Scientist: The target is the PRD domain of the GlcA/glcB genes antiterminator from Staphylococcus carnosus: EVRLTNEIINKSILIMEHDLKYKIDTNSIQYQRFIRHIQFLIRRLQKGEIIQVNDEFGNMLKAHYPLCYNIAVKIIKMMQQHLDVEVYEAELIYLTLHINHFTQQNEKN

The starting binder is an antibody Fv, numbered sequentially along each chain: VH: QVQLVQSGAEVKKPGASVKVSCKGSGYTFTDFSIHWVRQAPGQRLEWIGEISPKKGTTKYNQKFKGRVTLTVDISASTAYMELSSLRSEDTAVYYCARNFLVIQAAIWGQGTLVTVSS VL: DVVMTQSPLSLPVTPGEPASISCRSSQSFGDYPAEFGFNWYLQKPGQSPQLLIYGIYYRYSGVPDRFSGSGSGTDFTLKISRVEAEDVGVYYCMQSLQLPITFGQGTKVEIK

Predicted structure:
């Protein structure tokens, strides 16, 4: 549903802004890419589609990208509650990497 | 520091086999899959296959299926690529490359020159 | 097999100037996470390939910010905002969306 998707997007942005400690520029290409990522993630979860990842990357991901990992975990937990689904490790990995790229662009500004 | 160190150059005759090794260090060897890729002189990079050290599962480029075998020795943190029934067109530099998380072929070995000549 | 086609195949550059390399795929990439099946590599003279860009857009660790990637569908671009002497070598695009993994022909970047 469009309303549920927009609610999840808005809460994801609030989690990011709170933990990153700055306001996100909603006119940026980085924002547009992030929103698209969230929209496709929601779509996959609603269809019951699971991305396969054969290795356990959790500890390594947390060690390499601790801030981005924690943000991704918060967003995933919020999505699980709203959608009443379980979200698998592959989505956490991809989301963490996407958030990391987002923060790299903003730090250089 | 993550490193993939490959065995030295090989010279082989047509019809022989070659086995190239790739030793991983600086990480837990079973965490990430290993690709094998070759590059003949003046040619583009060509994917040979992939092996998961944890499960031992393999994926092969059908071009090489029947002639290539990928294996691992977990205790030695080493992956192997064996190519049989060598032909002159198999002359190439052979690379191993390790994934990083979901990123394919992120870290590469130094390459192994295999020369097939009569 | 998915065919990756690069242009130009040879790109002479002057240091300090921008450079742009195109890669076209014979099959369309979908949106996220299919984007993670597209990478750019640089093979410097006498060296093995090095990952520059993964997921169409994302610089790998240690890659200078003068490198950027863009694209969608079948058309992808690597840009170097200000070429440096150390950027010479052969650039390859790669798809891992479908097996077999395939690479472009390479674009040789050299100082003119």
């Amino acid at each position: 549903e469009v309303r549920l998707t927009n609610e999840i997007i808005n809460k994801s942005i609030l989690i990011m802004e709170h933990d990153l400690k700055y306001k996100i520029d909603t006119n940026s290409i980085q924002y547009q890419r992030f929103i698209r990522h969230i929209q496709f993630l929601i779509r996959r979860l609603q269809k019951g589609e699971i991305i396969q990842v054969n290795d356990e990357f959790g500890n390594m991901l947390k060690a390499h990208y601790p801030l981005c990992y924690n943000i991704a975990v918060k967003i995933i937990k919020m999505m699980q509650q709203h959608l009443d689904v379980e979200v698998y490790e592959a989505e956490l990995i991809y989301l963490t990497l996407h958030i990391n790229h987002f923060t790299q662009q903003n730090e250089k500004n | 520091q993550v490193q993939l160190v490959q065995s030295g150059a090989e010279v082989k005759k047509p019809g022989a086999s070659v086995k190239v090794s790739c030793k991983g260090s600086g990480y837990t060897f079973t965490d990430f899959s290993i690709h094998w890729v070759r590059q003949a002189p003046g040619q583009r990079l060509e994917w040979i296959g992939e092996i998961s050290p944890k499960k031992g599962t393999t994926k092969y480029n059908q071009k090489f299926k029947g002639r290539v075998t990928l294996t691992v020795d977990i205790s030695a943190s080493t992956a192997y690529m064996e190519l049989s029934s060598l032909r002159s067109e198999d002359t190439a530099v052979y690379y191993c490359a390790r994934n990083f998380l979901v990123i394919q072929a992120a870290i590469w070995g130094q390459g192994t020159l295999v020369t097939v000549s009569s | 097999d998915v065919v990756m086609t690069q242009s130009p195949l040879s790109l002479p550059v002057t240091p300090g100037e921008p450079a742009s390399i195109s890669c076209r795929s014979s099959q369309s990439f979908g949106d996220y996470p299919a984007e993670f099946g597209f990478n750019w590599y640089l093979q410097k003279p006498g060296q093995s390939p090095q990952l520059l860009i993964y997921g169409i857009y994302y610089r790998y660790s240690g890659v200078p910010d003068r490198f950027s990637g863009s694209g969608s569908g079948t058309d992808f671009t690597l840009k170097i905002s200000r070429v440096e002497a150390e950027d010479v070598g052969v650039y390859y695009c790669m798809q891992s969306l479908q097996l077999p993994i395939t690479f472009g022909q390479g674009t040789k970047v050299e100082i003119k």

Where does it sit?

Colleague: On a mostly helical surface, including hydrophobic target residues Phe40, Phe57, Met60 and Tyr94, histidines 37, 98 and 101, and basic Arg33, Arg44 and Lys108. All structures and binding changes here are computed, not measured.

Scientist: The start is our reference. Does heavy-chain F32L + light-chain F36Y + light-chain Y60A at least match it?

Colleague: Phe32 rests on target Phe57 and Met60, Phe36 on target Tyr94, and Tyr60 has no steady partner. The variant is predicted to fall far short. No reliable pose emerges to explain why.

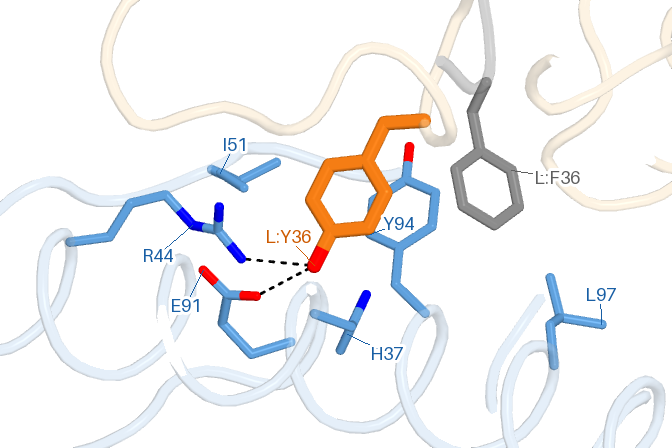
Light-chain F36Y near target Tyr94 and Leu97, with the old side chain gray, the new orange and target residues blue. Only one of the repeated predictions is pictured each time, with dashes for its possible hydrogen bonds; the text follows the consensus of the predictions, so the two can differ.

Scientist: Is heavy-chain F32W + heavy-chain F100Q + light-chain R59Y worth making?

Colleague: Besides Phe32's contacts, Phe100 touches target His64, and Arg59 lies near like-charged target Lys108. Probably not; predicted binding falls sharply. The placement is too uncertain to interpret.

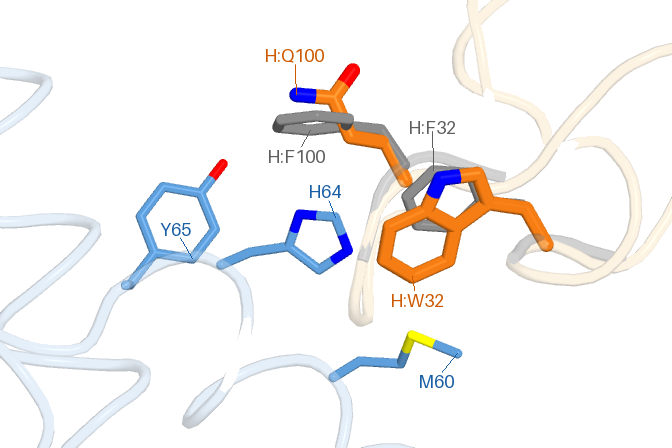
Heavy-chain F32W+F100Q near target Met60, His64 and Tyr65, with the old binder overlaid on the new pose.

Scientist: What is the expected effect of light-chain Y58S+R59D?

Colleague: Tyr58, beside Arg59 in CDR-L2, hydrogen-bonds to target His98 and leans on His101. Binding is expected to diminish. There is no dependable pose, though losing those contacts may outweigh any relief of repulsion.

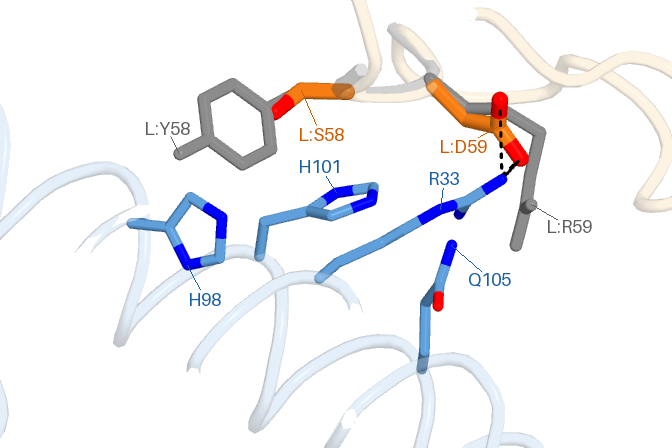
Light-chain Y58S+R59D near target His98 and His101, with the old binder overlaid on the new pose.

Scientist: Does light-chain Y58M+R59Q hold up against the reference?

Colleague: It replaces the same histidine partner and positive charge. Yes, it is predicted to surpass it by far, becoming the reference. Met58 lies against both histidines, Gln59 grazes target His101 and Gln105, and light-chain Tyr57 also reaches His101. Flexible nonpolar packing and reduced repulsion may both help.

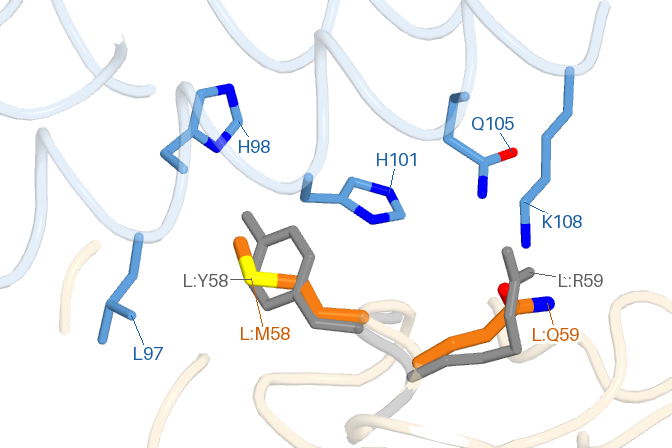
Light-chain Y58M+R59Q near target His98, His101, Gln105 and Lys108.

Scientist: Is heavy-chain V102F + light-chain F36L + light-chain Q59H worth adding?

Colleague: Val102 meets target Ile93 and Tyr94, Phe36 meets target Tyr94 and Leu97, and Gln59 makes only glancing contact. Probably not; a large loss is predicted. Without a trustworthy pose, disrupted packing around Tyr94 is only a guess.

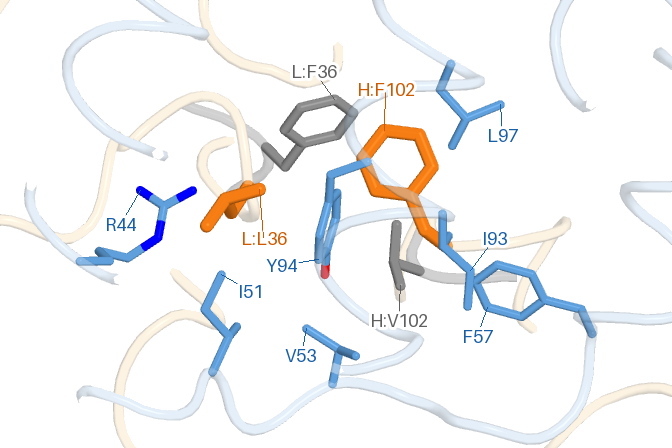
Heavy-chain V102F + light-chain F36L near target Ile93, Tyr94 and Leu97.

Scientist: What should heavy-chain D31Q + heavy-chain E50N + light-chain Y54L do?

Colleague: Asp31 touches target Met60, Glu50 has no lasting target contact, and framework Tyr54 brushes target Leu97. Binding is expected to weaken greatly. The pose is unresolved, and so is the cause.

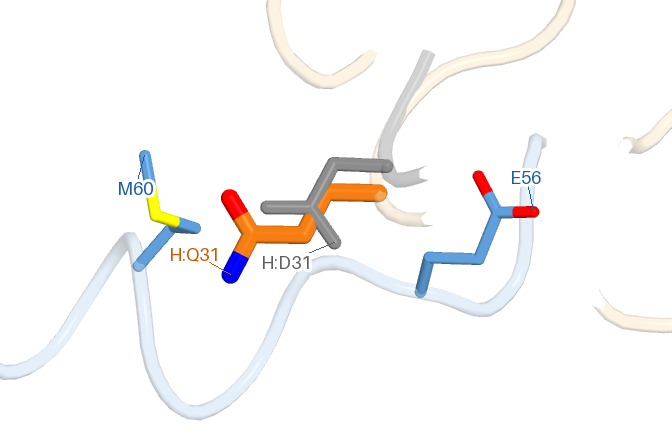
Heavy-chain D31Q near target Glu56 and Met60.

Scientist: Does heavy-chain S33N + heavy-chain L101F + light-chain F36Y clear the bar?

Colleague: Ser33 skims target Asp55, Leu101 in CDR-H3 touches target Phe57, and Phe36 contacts target Tyr94 and Leu97. Yes, it is predicted to bind better and becomes the reference. Phe101 spans target Phe57, Met60, Leu61 and His64, Asn33 has no steady partner, and Tyr36 keeps Tyr94. Wider hydrophobic coverage plausibly helps, but this trial isolates no mutation.

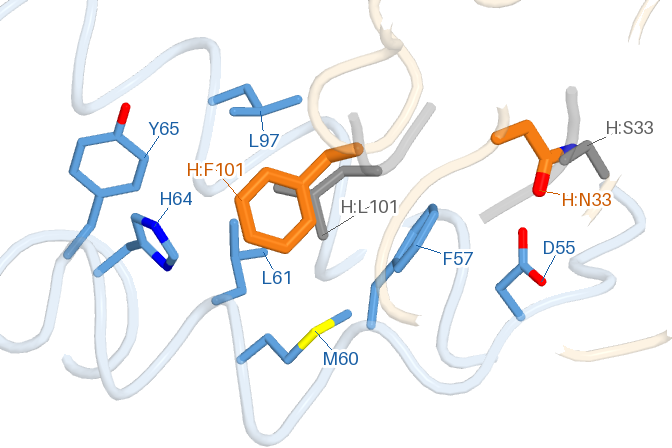
Heavy-chain S33N+L101F near target Asp55, Phe57, Met60, Leu61 and His64.

Scientist: Is light-chain Y32S worthwhile?

Colleague: Tyr32, in CDR-L1, hydrogen-bonds to target His37, Arg44 and Glu91 and also rests against Phe40 and Tyr94. Probably not; binding is predicted to fall. Serine keeps the His37 bond, the Phe40 contact and a backbone bond with Arg44, but seems too short to reach Glu91 and Tyr94.

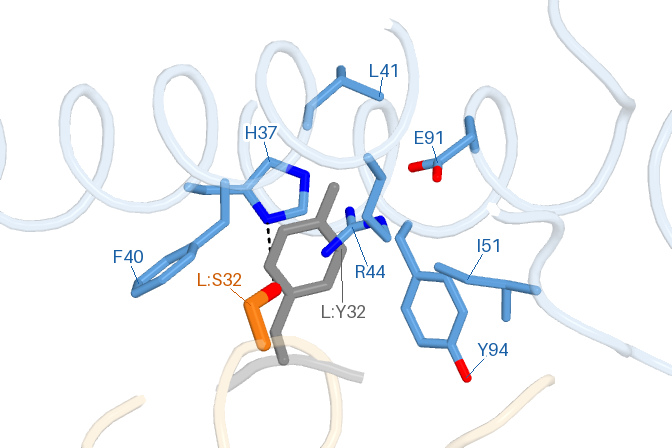
Light-chain Y32S near target His37, Phe40, Arg44, Glu91 and Tyr94.

Scientist: What is expected of heavy-chain D31K + heavy-chain F101V + light-chain E35D?

Colleague: Asp31 touches target Met60, Phe101 covers the hydrophobic patch, and Glu35 forms a salt bridge with target Arg36. Essentially no effect is expected, so the reference stays. Lys31 still touches Met60, Asp35 loses the bridge, and Val101 trades target His64 for Leu97. Neighbouring CDR-H3 residues gain hydrophobic contacts, which may compensate.

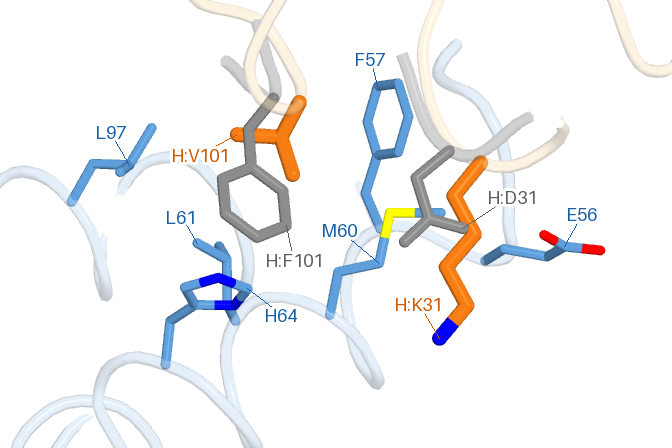
Heavy-chain D31K+F101V near target Phe57, Met60, Leu61 and Leu97.

Scientist: Is light-chain M58N at least as good as the reference?

Colleague: Met58 lies against target His98 and His101. No, the prediction falls far short. Asn58 instead hydrogen-bonds to target His37, the pose shifts, and the heavy chain loses contacts with target His64. Methionine's packing probably helps position the whole binder.

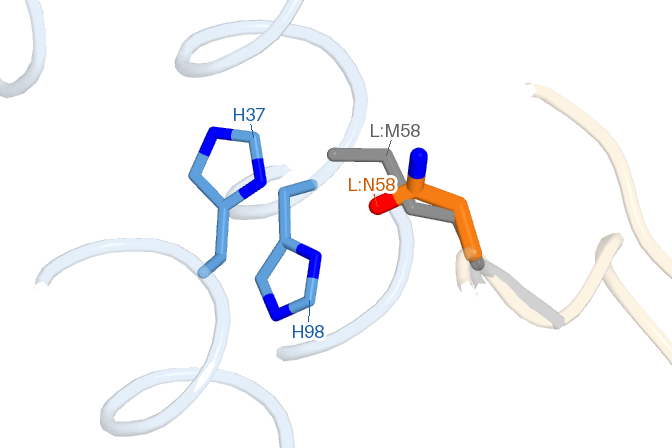
Light-chain M58N near target His37 and His98, with the old binder overlaid on the new pose.

Scientist: Would heavy-chain F100L + light-chain Y57N + light-chain Q59L pay off?

Colleague: Phe100 contacts target His64 and Tyr65, Tyr57 leans on target Arg33, and Gln59 now hydrogen-bonds to target Gln105 and Lys108. Probably not; predicted binding drops steeply. No clear pose results, though removing two rings and a hydrogen-bonding amide could be costly.

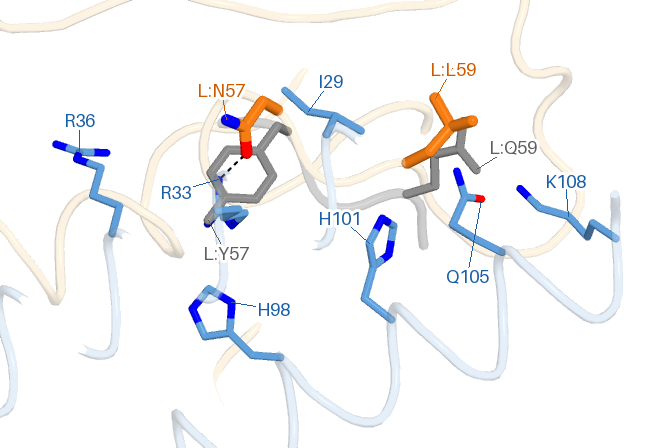
Light-chain Y57N+Q59L near target Arg33, Gln105 and Lys108.

Scientist: How should heavy-chain F101L + light-chain Y32D + light-chain M58Y affect binding?

Colleague: Phe101 covers the target's Phe57 patch, Tyr32 its Arg44 region, and Met58 its histidine pair. Binding is expected to diminish greatly. Leu101 keeps only target Phe57 and Leu61, Asp32 forms a salt bridge with Arg44 but loses target Tyr94, and Tyr58 hydrogen-bonds to target His98. The new polar bonds apparently cannot replace lost packing.

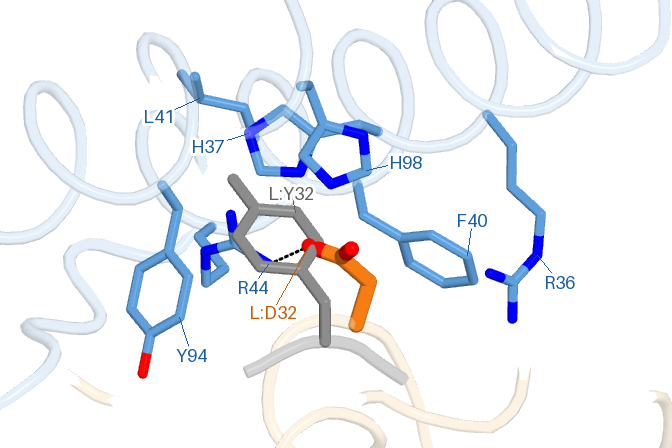
Light-chain Y32D near target His37, Phe40, Arg44 and Tyr94.

Scientist: Does light-chain D31Y measure up to the reference?

Colleague: This Asp31 forms a salt bridge with target Arg36 and touches Phe40. Yes, the variant is predicted to surpass it and becomes the reference. Tyr31 lies against both residues, suggesting that a broad ring gains more here than the charge pair provides.

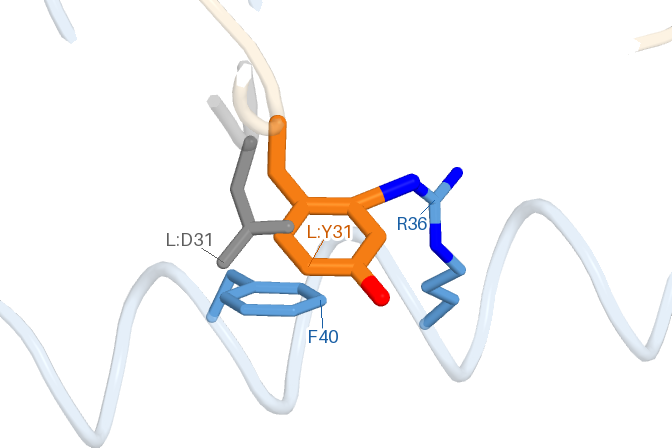
Light-chain D31Y near target Arg36 and Phe40.

Scientist: Is light-chain Y57D+M58Y worth it?

Colleague: Tyr57 contacts target Arg33 and His101, and Met58 the histidine pair. Probably not; predicted binding is far weaker. Asp57 forms a salt bridge with Arg33 and Tyr58 hydrogen-bonds to target His98, but contacts elsewhere with target Asn54, His64 and Gln105 are lost. Again, polar gains seem to cost overall fit.

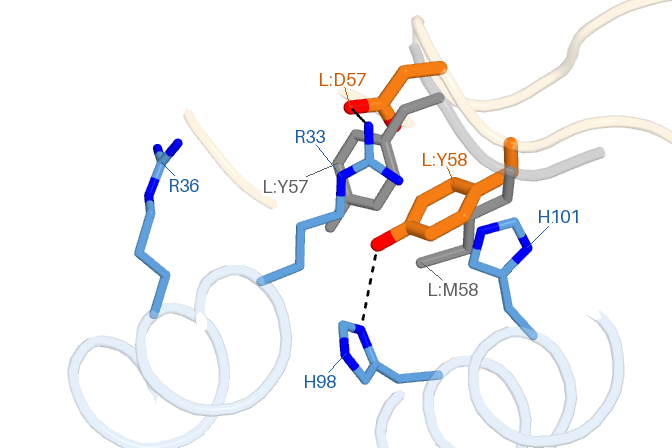
Light-chain Y57D+M58Y near target Arg33, His98 and His101.

Scientist: Which design is best overall?

Colleague: The one carrying heavy-chain S33N+L101F and light-chain D31Y+F36Y+Y58M+R59Q, predicted to bind far better than the start: VH: QVQLVQSGAEVKKPGASVKVSCKGSGYTFTDFNIHWVRQAPGQRLEWIGEISPKKGTTKYNQKFKGRVTLTVDISASTAYMELSSLRSEDTAVYYCARNFFVIQAAIWGQGTLVTVSS VL: DVVMTQSPLSLPVTPGEPASISCRSSQSFGYYPAEYGFNWYLQKPGQSPQLLIYGIYMQYSGVPDRFSGSGSGTDFTLKISRVEAEDVGVYYCMQSLQLPITFGQGTKVEIK

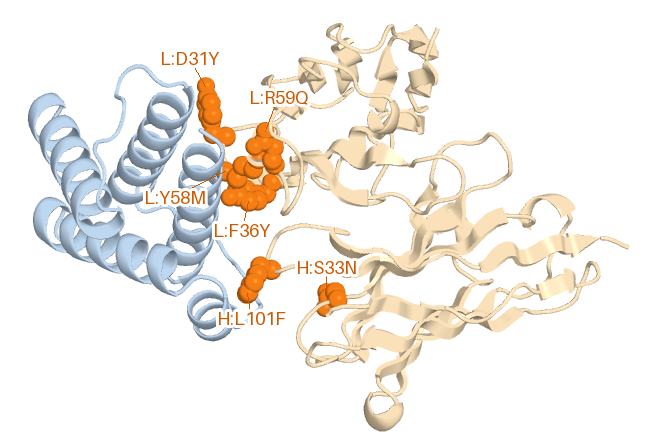
The final complex, target pale blue and binder pale orange, with side chains that differ from the start as orange spheres.

Scientist: What does this target want from a binder?

Colleague: The predictions favor broad packing. Single mutations give the clearest evidence, all at light-chain positions: tyrosine at 31 against target Arg36 and Phe40, tyrosine at 32 reaching target Arg44, Glu91 and Tyr94, and methionine at 58 against target His98 and His101.

Less directly, they favor light-chain Tyr57 on target Arg33 and neutral light-chain Gln59 near target Gln105. They also favor hydrophobic heavy-chain residues at 32 and 100 to 102 over the target surface around Phe57, Met60 and His64, with phenylalanine at 101, though valine is tolerated in one combination.

They argue against shrinking light-chain Tyr32, putting a short polar residue or tyrosine at light-chain 58, or giving up aromatic packing merely to gain a salt bridge.